The binder covered a broad surface on a resolvase/invertase-type recombinase catalytic domain-containing protein from Actinomyces. A strand ran through this surface, with helices on either side and loops around its edges, offering a mixture of nonpolar side chains, charged groups and exposed backbone. The binder, an 89-residue miniprotein, met it with its first and second helices and the loop between them.

Target sequence: MPRTTPTKPAIEDGVIIYTHGQHPAEITQQNAALRRYCQAAGLEVVTEFHDLGQRTNGLDMALRAAEDSCVRYLLTTTWPPTALDAEDALSVSEILDHYHTRLVTVDSQPPQEQPDGSTDDGRRQS

Starting binder sequence: MSEEEAMELANLMLDYSNENLLKILRKYGFRELVKRMIRSLQKRILEEMVKLIEEVKGLSREERMRIAREFMERKFREFERELEERIRQ

Backbone model:
């Protein structure tokens, strides 16, 4: 056996999907859009977490799953969820950066140019 | 049933799902088979949750919450049994 063996979990090409909304229909629509994006991009969905209304339980589980795995992306449609104020949302982004997981918003919005000079490249706050 | 009561019921089921999917990933590992089966389960849960909420809307709040909890427990028990069978092959 080699002196150094890989011992870490390895889902390096994986993606965690996070959806949030005020109604189950929104969750279903977001989930479908994110799955289509993953299929087109050749990304492997590891799992999905969901929140309705003011719950953050799904986000908490997504952060824990990102810590446990080598997923490349946390995908969502819009950011932040209504349950998070801007300070909490920034903290979540920083936590994900610490895990080397990139938060990506996948477009369920009209085709748009990425705004120049903002903190977030291609995300829009609606 | 009010929209707030429907959301409360949906949140019971989604919280259960979020937590137990993570437990499954930790217990069985982040393997291709596990990922595929989880994705299938999650799609069904979302669809069946909507149907369940409609089916129980004439019942008391206590009965609705009990039924939803039992439904989720059964779904995950059956899933884990099937997963263990598939892993052992």
């Amino acid at each position: 056996m080699p002196r150094t063996t890989p011992t870490k979990p390895a889902i390096e090409d994986g993606v965690i999907i996070y959806t949030h909304g005020q109604h189950p229909a929104e969750i279903t629509q977001q989930n479908a859009a994110l799955r289509r994006y993953c299929q087109a991009a050749g990304l492997e969905v590891v799992t999905e977490f969901h929140d309705l209304g003011q719950r953050t339980n799904g986000l908490d589980m997504a952060l824990r799953a990102a810590e446990d795995s080598c997923v490349r992306y946390l995908l969502t449609t819009t950011w932040p969820p209504t349950a998070l104020d801007a300070e909490d949302a920034l903290s979540v982004s920083e936590i994900l950066d610490h895990y080397h997981t990139r938060l990506v918003t996948v477009d369920s919005q009209p085709p748009q140019e990425q705004p120049d000079g903002s903190t977030d490249d291609g995300r829009r706050q609606s | 049933m009010s929209e707030e009561e429907a959301m409360e019921l949906a949140n019971l089921m989604l919280d259960y799902s979020n937590e137990n999917l993570l437990k499954i990933l930790r217990k069985y590992g982040f393997r291709e088979l596990v990922k595929r089966m989880i994705r299938s389960l999650q799609k069904r849960i979302l669809e069946e949750m909507v149907k369940l909420i409609e089916e129980v809307k004439g019942l008391s709040r206590e009965e609705r919450m009990r039924i939803a909890r039992e439904f989720m427990e059964r779904k995950f028990r059956e899933f884990e049994r099937e997963l263990e069978e598939r892993i052992r092959q």

All structures and binding outcomes described here were predicted by computer, and none was measured. Each round mutated the best design so far, called the parent, and was judged against it. Mutations always refer to the binder.

## Round 1: N18W

N18W produced a large predicted loss in binding. In the parent, N18 on the binder's first helix rested against target F49, G58 and M61, and it hydrogen-bonded to target N57 and the backbone of target H50. It thus bridged the target's strand and a neighboring helix. The variant could not be placed on the target with confidence, so its contacts were unknown. Tryptophan was probably too bulky for this spot and unable to reproduce the amide's hydrogen bonds. The parent was kept.

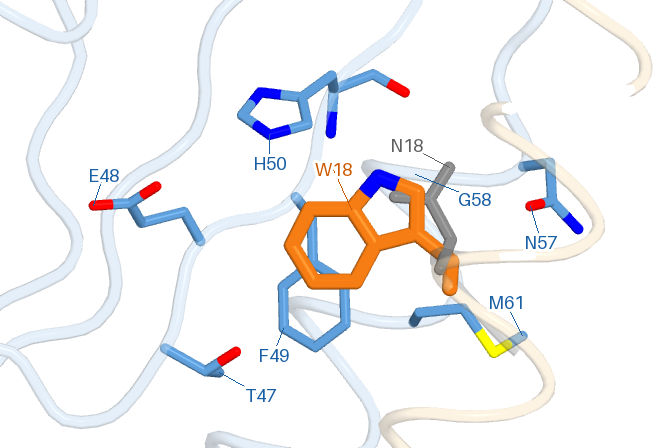
N18W, with the variant laid onto the parent's pose near target F49, H50, N57, G58 and M61; in the close-ups the old side chain is gray, the new one orange and the target's residues blue. Each close-up shows one of several predicted models, with close polar atoms joined by dashes; the text counts only contacts that most of the models share.

## Round 2: R26K

A predicted loss followed R26K, and the mutation was dropped. Binder R26, late in the first helix, formed a salt bridge with target D68 while lying near the like-charged target R64. Lysine kept the bridge and no longer approached R64, which might have seemed helpful. On the second helix, however, binder R39 lost its backbone hydrogen bond with target R35 and its packing against target V45. The local contacts did not explain the result, though these distant changes suggested a shift in how the binder sat.

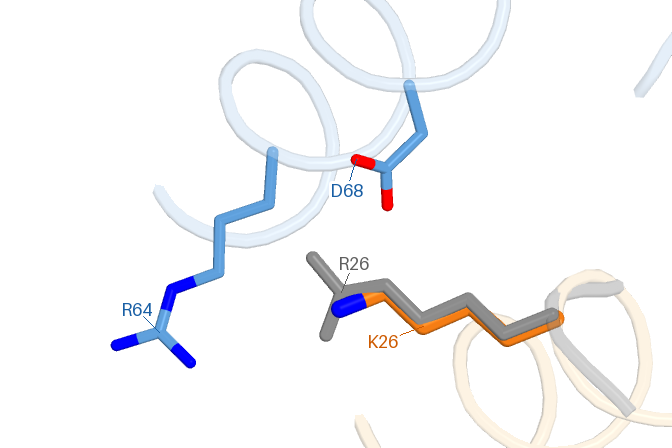
R26K beside target R64 and D68.

## Round 3: M7Y+E32N

The pair M7Y+E32N gave a large predicted loss. Binder M7, early in the first helix, had lain against target Q22 and G53, while binder E32 on the second helix sat near another acid, target E44. Asparagine removed that negative charge, and tyrosine put a rigid ring in place of a flexible chain. No reliable model of the complex emerged, and neither mutation could be blamed individually. Both were discarded.

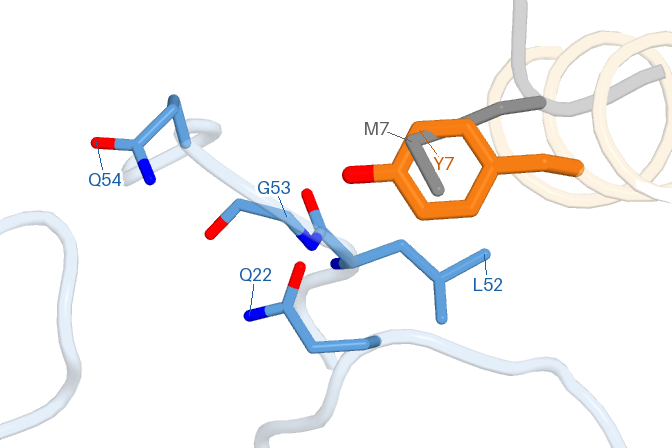
M7Y near target Q22, L52, G53 and Q54.

## Round 4: N18Y+L25Y

With N18Y+L25Y, the predicted loss was large, and the parent stayed. Binder N18 had tied together target H50 and N57, and binder L25, farther along the same helix, had touched T47 on the target's strand. The variant's position on the target was uncertain. Crowding by a ring at position 18 would agree with the tryptophan result, but the second tyrosine could also have contributed.

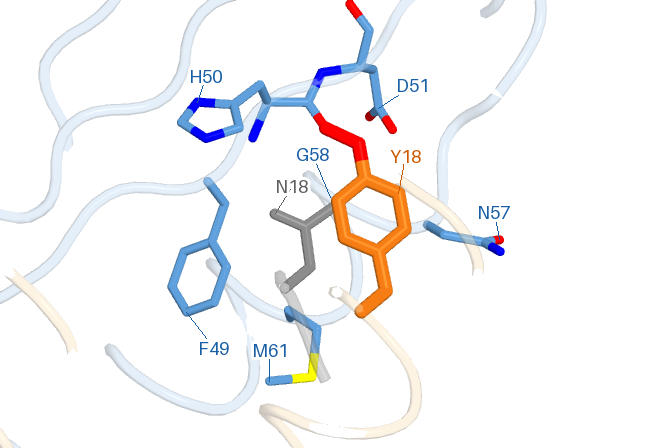
N18Y among target F49, H50, D51, N57, G58 and M61.

## Round 5: L22M+L46M

L22M+L46M was set aside after a large predicted loss. On the binder's first helix, L22 had packed against target M61, R64 and A65; methionine retained these partners and also reached target D68. On the second helix, L46 had packed against target N31 and H50, whereas M46 met target I27 instead. Binder R39 also lost its hold on target R35 and V45.

Methionine is about as large as leucine, but unbranched and more flexible. The exchange may have unsettled the second helix, although the separate effects of the mutations were not resolved.

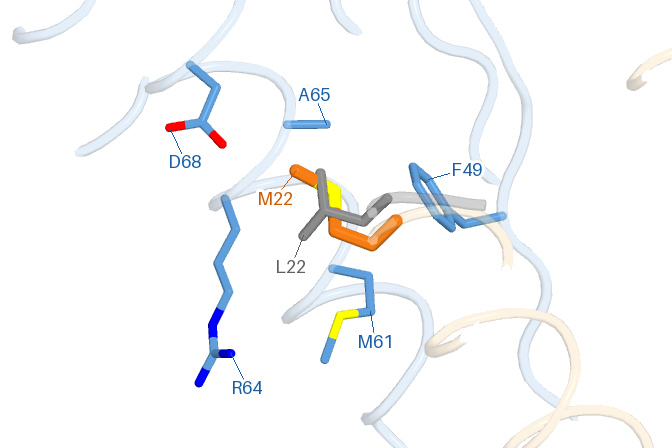
L22M with target F49, M61, R64, A65 and D68.

## Round 6: Q42Y

Q42Y led to a large predicted loss and was not retained. From the binder's second helix, Q42 had hydrogen-bonded to target T47 and the backbone of target E48, while also lying against E48. Glutamine suits the exposed edge of a strand because its amide can both donate and accept hydrogen bonds. The tyrosine variant had no dependable bound structure, plausibly because a hydroxyl on a stiff ring could not reach the same partners.

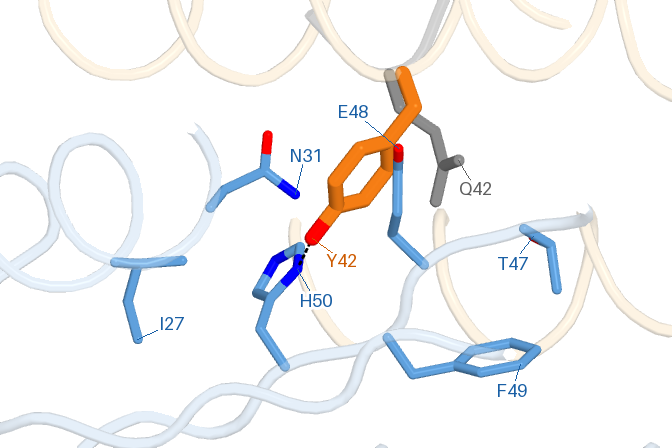
Q42Y near target I27, N31, T47, E48, F49 and H50.

## Round 7: M7E+N18Q

The outcome of M7E+N18Q was a large predicted loss, which left the parent in place. Glutamate introduced a charge where binder M7 had made packing contacts with target Q22 and G53. Glutamine preserved the amide of binder N18 but lengthened the side chain by a methylene group, which may have put it out of register with target H50 and N57. The complex could not be modelled confidently, and either mutation might have been responsible.

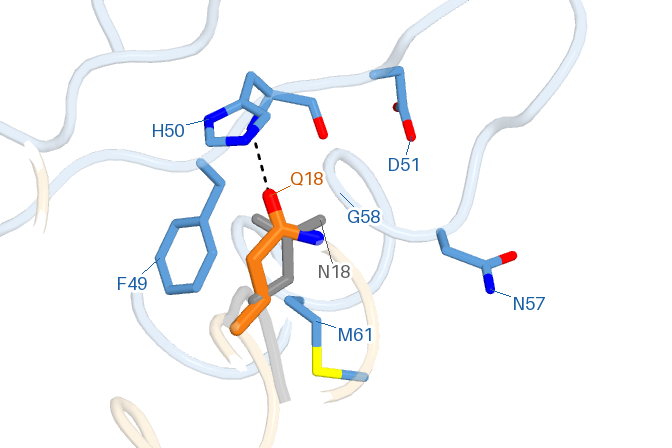
N18Q among target F49, H50, D51, N57, G58 and M61.

## Round 8: E19L

On its own, E19L caused a large predicted loss. Binder E19, next to N18 on the first helix, had hydrogen-bonded to target N57 and touched target M61. Leucine could in principle pack against methionine, but its side chain offers no hydrogen bond, and the variant found no convincing placement. This suggested that the polar link to N57 mattered more than added hydrophobicity. Glutamate remained.

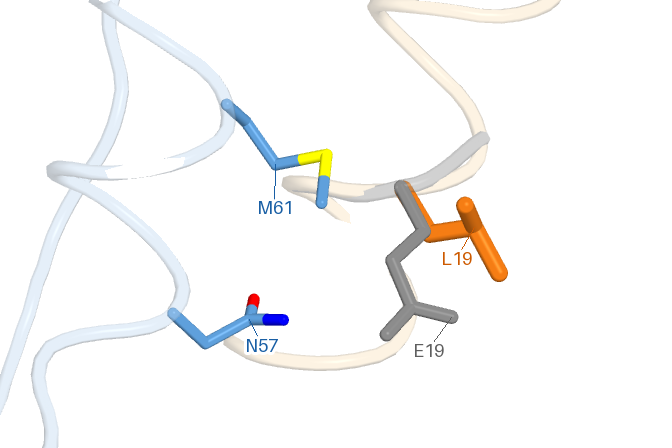
E19L beside target N57 and M61.

## Round 9: V50L

V50L brought a large predicted gain. Binder V50, on the second helix, had only grazed target P24. The longer leucine settled against target P24, A25 and T28, at the start of a target helix. Proline, alanine and the methyl group of threonine provide a compact nonpolar surface, and the extra reach probably filled a gap that valine had left open. The V50L design became the parent.

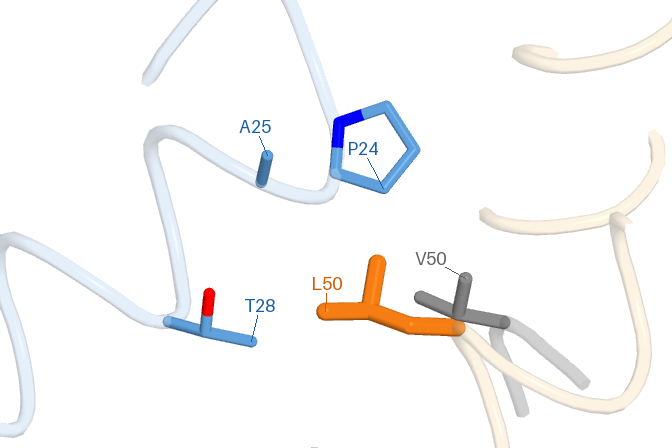
V50L with target P24, A25 and T28.

## Round 10: N18V

A large predicted loss came with N18V, so asparagine was kept. Valine is close to asparagine in size, but its side chain could not form the hydrogen bonds that binder N18 made with target N57 and the H50 backbone. It also favors helices rather poorly. The binding arrangement was again uncertain. Bulk alone therefore seemed insufficient to explain the results at position 18; a need for a short, precisely placed amide fitted all the variants.

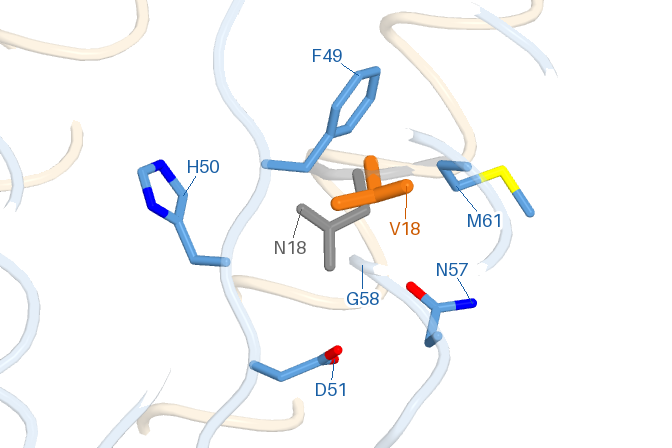
N18V, with the variant laid onto the parent's pose near target F49, H50, D51, N57, G58 and M61.

## Round 11: L22H

L22H registered a predicted loss and was not carried forward. Histidine touched the same target residues as binder L22 had, namely M61, R64 and A65, but nearby binder R26 lost its salt bridge with target D68. A flat, polar ring may have fitted this largely nonpolar patch less well and disturbed its neighbor. As with methionine earlier, keeping the same partners did not guarantee the fit that leucine had provided.

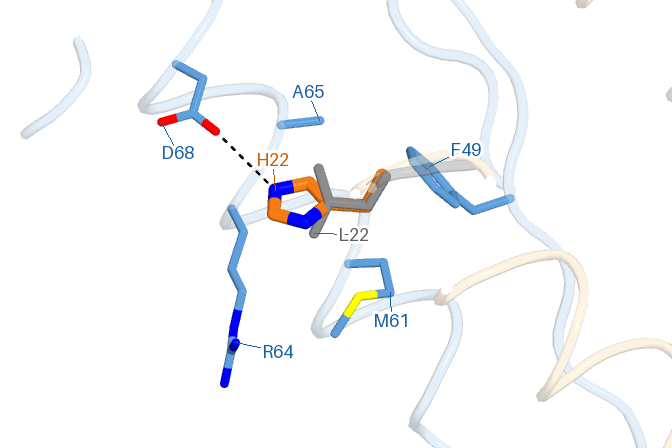
L22H with target F49, M61, R64, A65 and D68.

## Round 12: N11S

For N11S, the result was a predicted gain. Binder N11, on the first helix, had pressed against R55 in a target loop, while the smaller serine only brushed target L52 and R55. No new hydrogen bond accounted for the improvement. One possibility was that serine left more room for R55, which formed a salt bridge with binder D15 a helical turn away. N11S joined V50L in the parent.

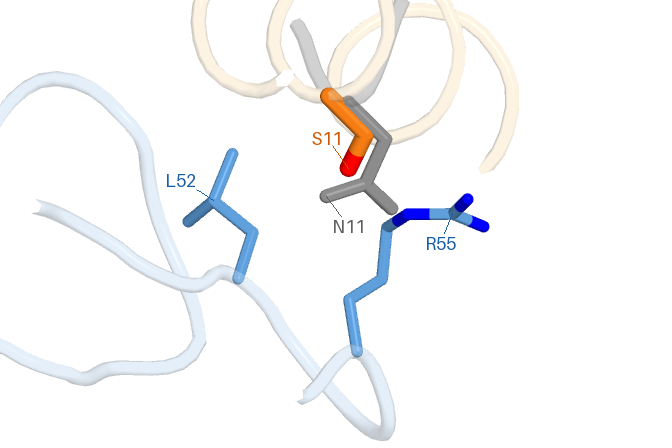
N11S near target L52 and R55.

## Round 13: Q42R+I53M

Together, Q42R+I53M incurred a large predicted loss, and neither was adopted. Both lay on the binder's second helix, where Q42 had bonded to target T47 and E48, and I53 had rested on target P24. The variant yielded no trustworthy complex. Arginine might seem a natural partner for an acid such as E48, but the parent's hydrogen bond was to that residue's backbone. Losing the amide's geometry would fit the Q42Y result too, although I53M could have shared the blame.

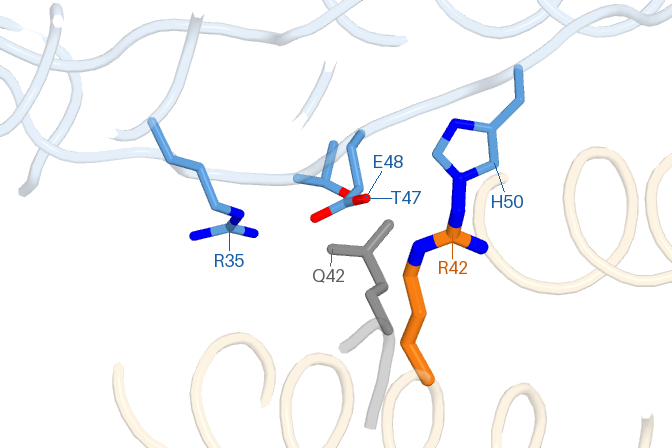
Q42R near target R35, T47, E48 and H50.

## Round 14: R39G

R39G resulted in a predicted loss. Binder R39, on the second helix, had hydrogen-bonded through its backbone to target R35, and had both packed against target V45 and bonded to its backbone. Glycine kept only a faint contact with R35. Packing also disappeared between binder A10 and target P24, binder L46 and target T28, and binder L50 and target A25. Removing the side chain, along with glycine's tendency to destabilize helices, probably loosened the wider interface. Arginine stayed.

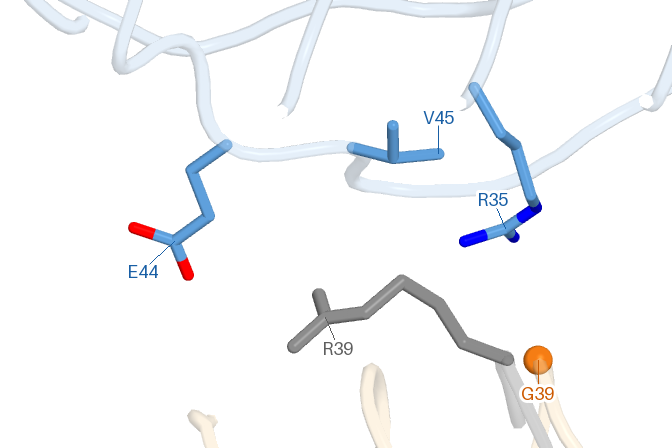
R39G with target R35, E44 and V45.

## Round 15: F30Y+K35I

The combination F30Y+K35I delivered a predicted gain. Binder F30, in the loop between the helices, had touched target I11, V46, D68 and S69. Tyrosine gave up I11 but kept the others and added a hydrogen bond to D68. Binder K35, on the second helix, had packed against target V46 and formed a salt bridge with target E44; isoleucine packed against both I11 and V46. Binder R39 now bridged to E44, while binder L46 lost contact with target T28.

The changes appeared complementary, with isoleucine covering the nonpolar residue that the ring had left and R39 taking over the acid. Neither mutation was tested alone, so the credit belonged to the pair, and both entered the parent.

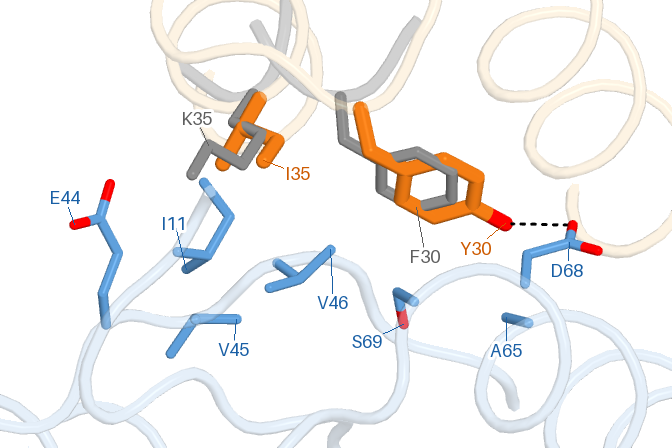
F30Y+K35I with target I11, E44, V45, V46, A65, D68 and S69.

## Round 16: L14H+R26D

L14H+R26D showed a large predicted loss and was rejected. On the binder's first helix, histidine retained the packing of L14 against target H50 and L52 and added a hydrogen bond to H50. Aspartate, however, made no stable target contact where binder R26 had packed and formed a salt bridge with target D68. Binder D15 and E19 also lost their contacts with target N57, and D15 no longer lay near target D51. Repulsion from D68 may have displaced the helix, but the histidine's effect could not be separated out.

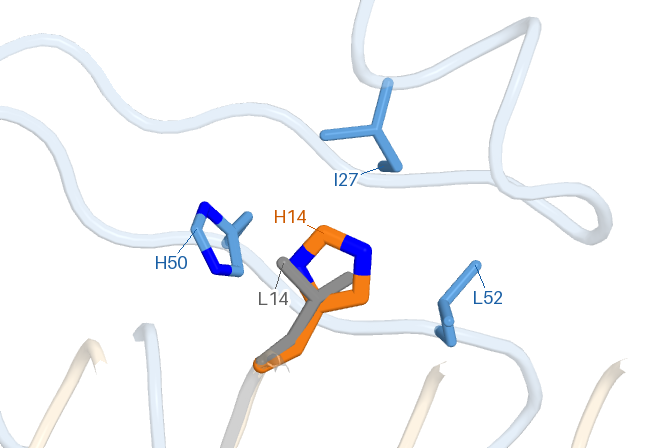
L14H near target I27, H50 and L52.

## The final design

The best design was the one from round 15, carrying N11S+F30Y+K35I+V50L. It represented a large predicted gain over the start, and its interface was modelled with confidence.

Final binder sequence: MSEEEAMELASLMLDYSNENLLKILRKYGYRELVIRMIRSLQKRILEEMLKLIEEVKGLSREERMRIAREFMERKFREFERELEERIRQ

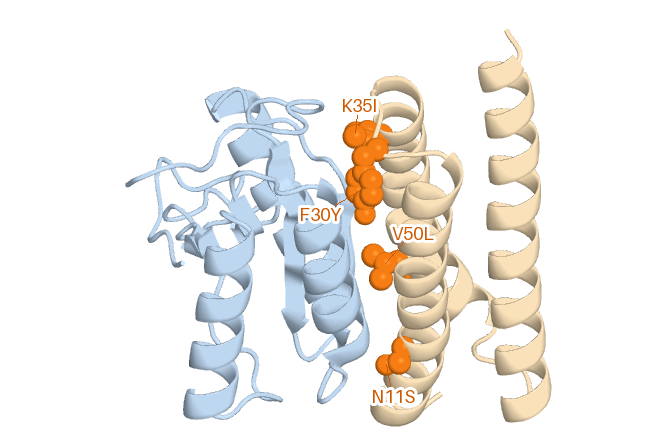
The whole final complex, with the target in pale blue, the binder in pale orange and the side chains that differ from the start as orange spheres.

## What the predictions favored

At the center of the interface, the predictions favored well-placed polar side chains on the binder: N18 for target N57 and the H50 backbone, E19 for target N57, and Q42 for target T47 and the E48 backbone. Arginine was preferred at binder position 26, facing target D68, and at position 39, facing target E44 and V45.

Around these, the favored binder side chains were mostly nonpolar. L50 covered target P24, A25 and T28, and L22 lay on target M61, R64 and A65. Binder L14 and L46 flanked target H50, though neither was varied alone. The Y30 and I35 pair covered target I11 and V46 while bonding to D68, and a small serine suited binder position 11 beside target R55.

The predictions argued against rings or purely nonpolar replacements at the central polar positions, glycine at binder position 39, and histidine at 22. They also cautioned against assuming that a similar side chain would serve, since even lysine for binder R26 gave a predicted loss.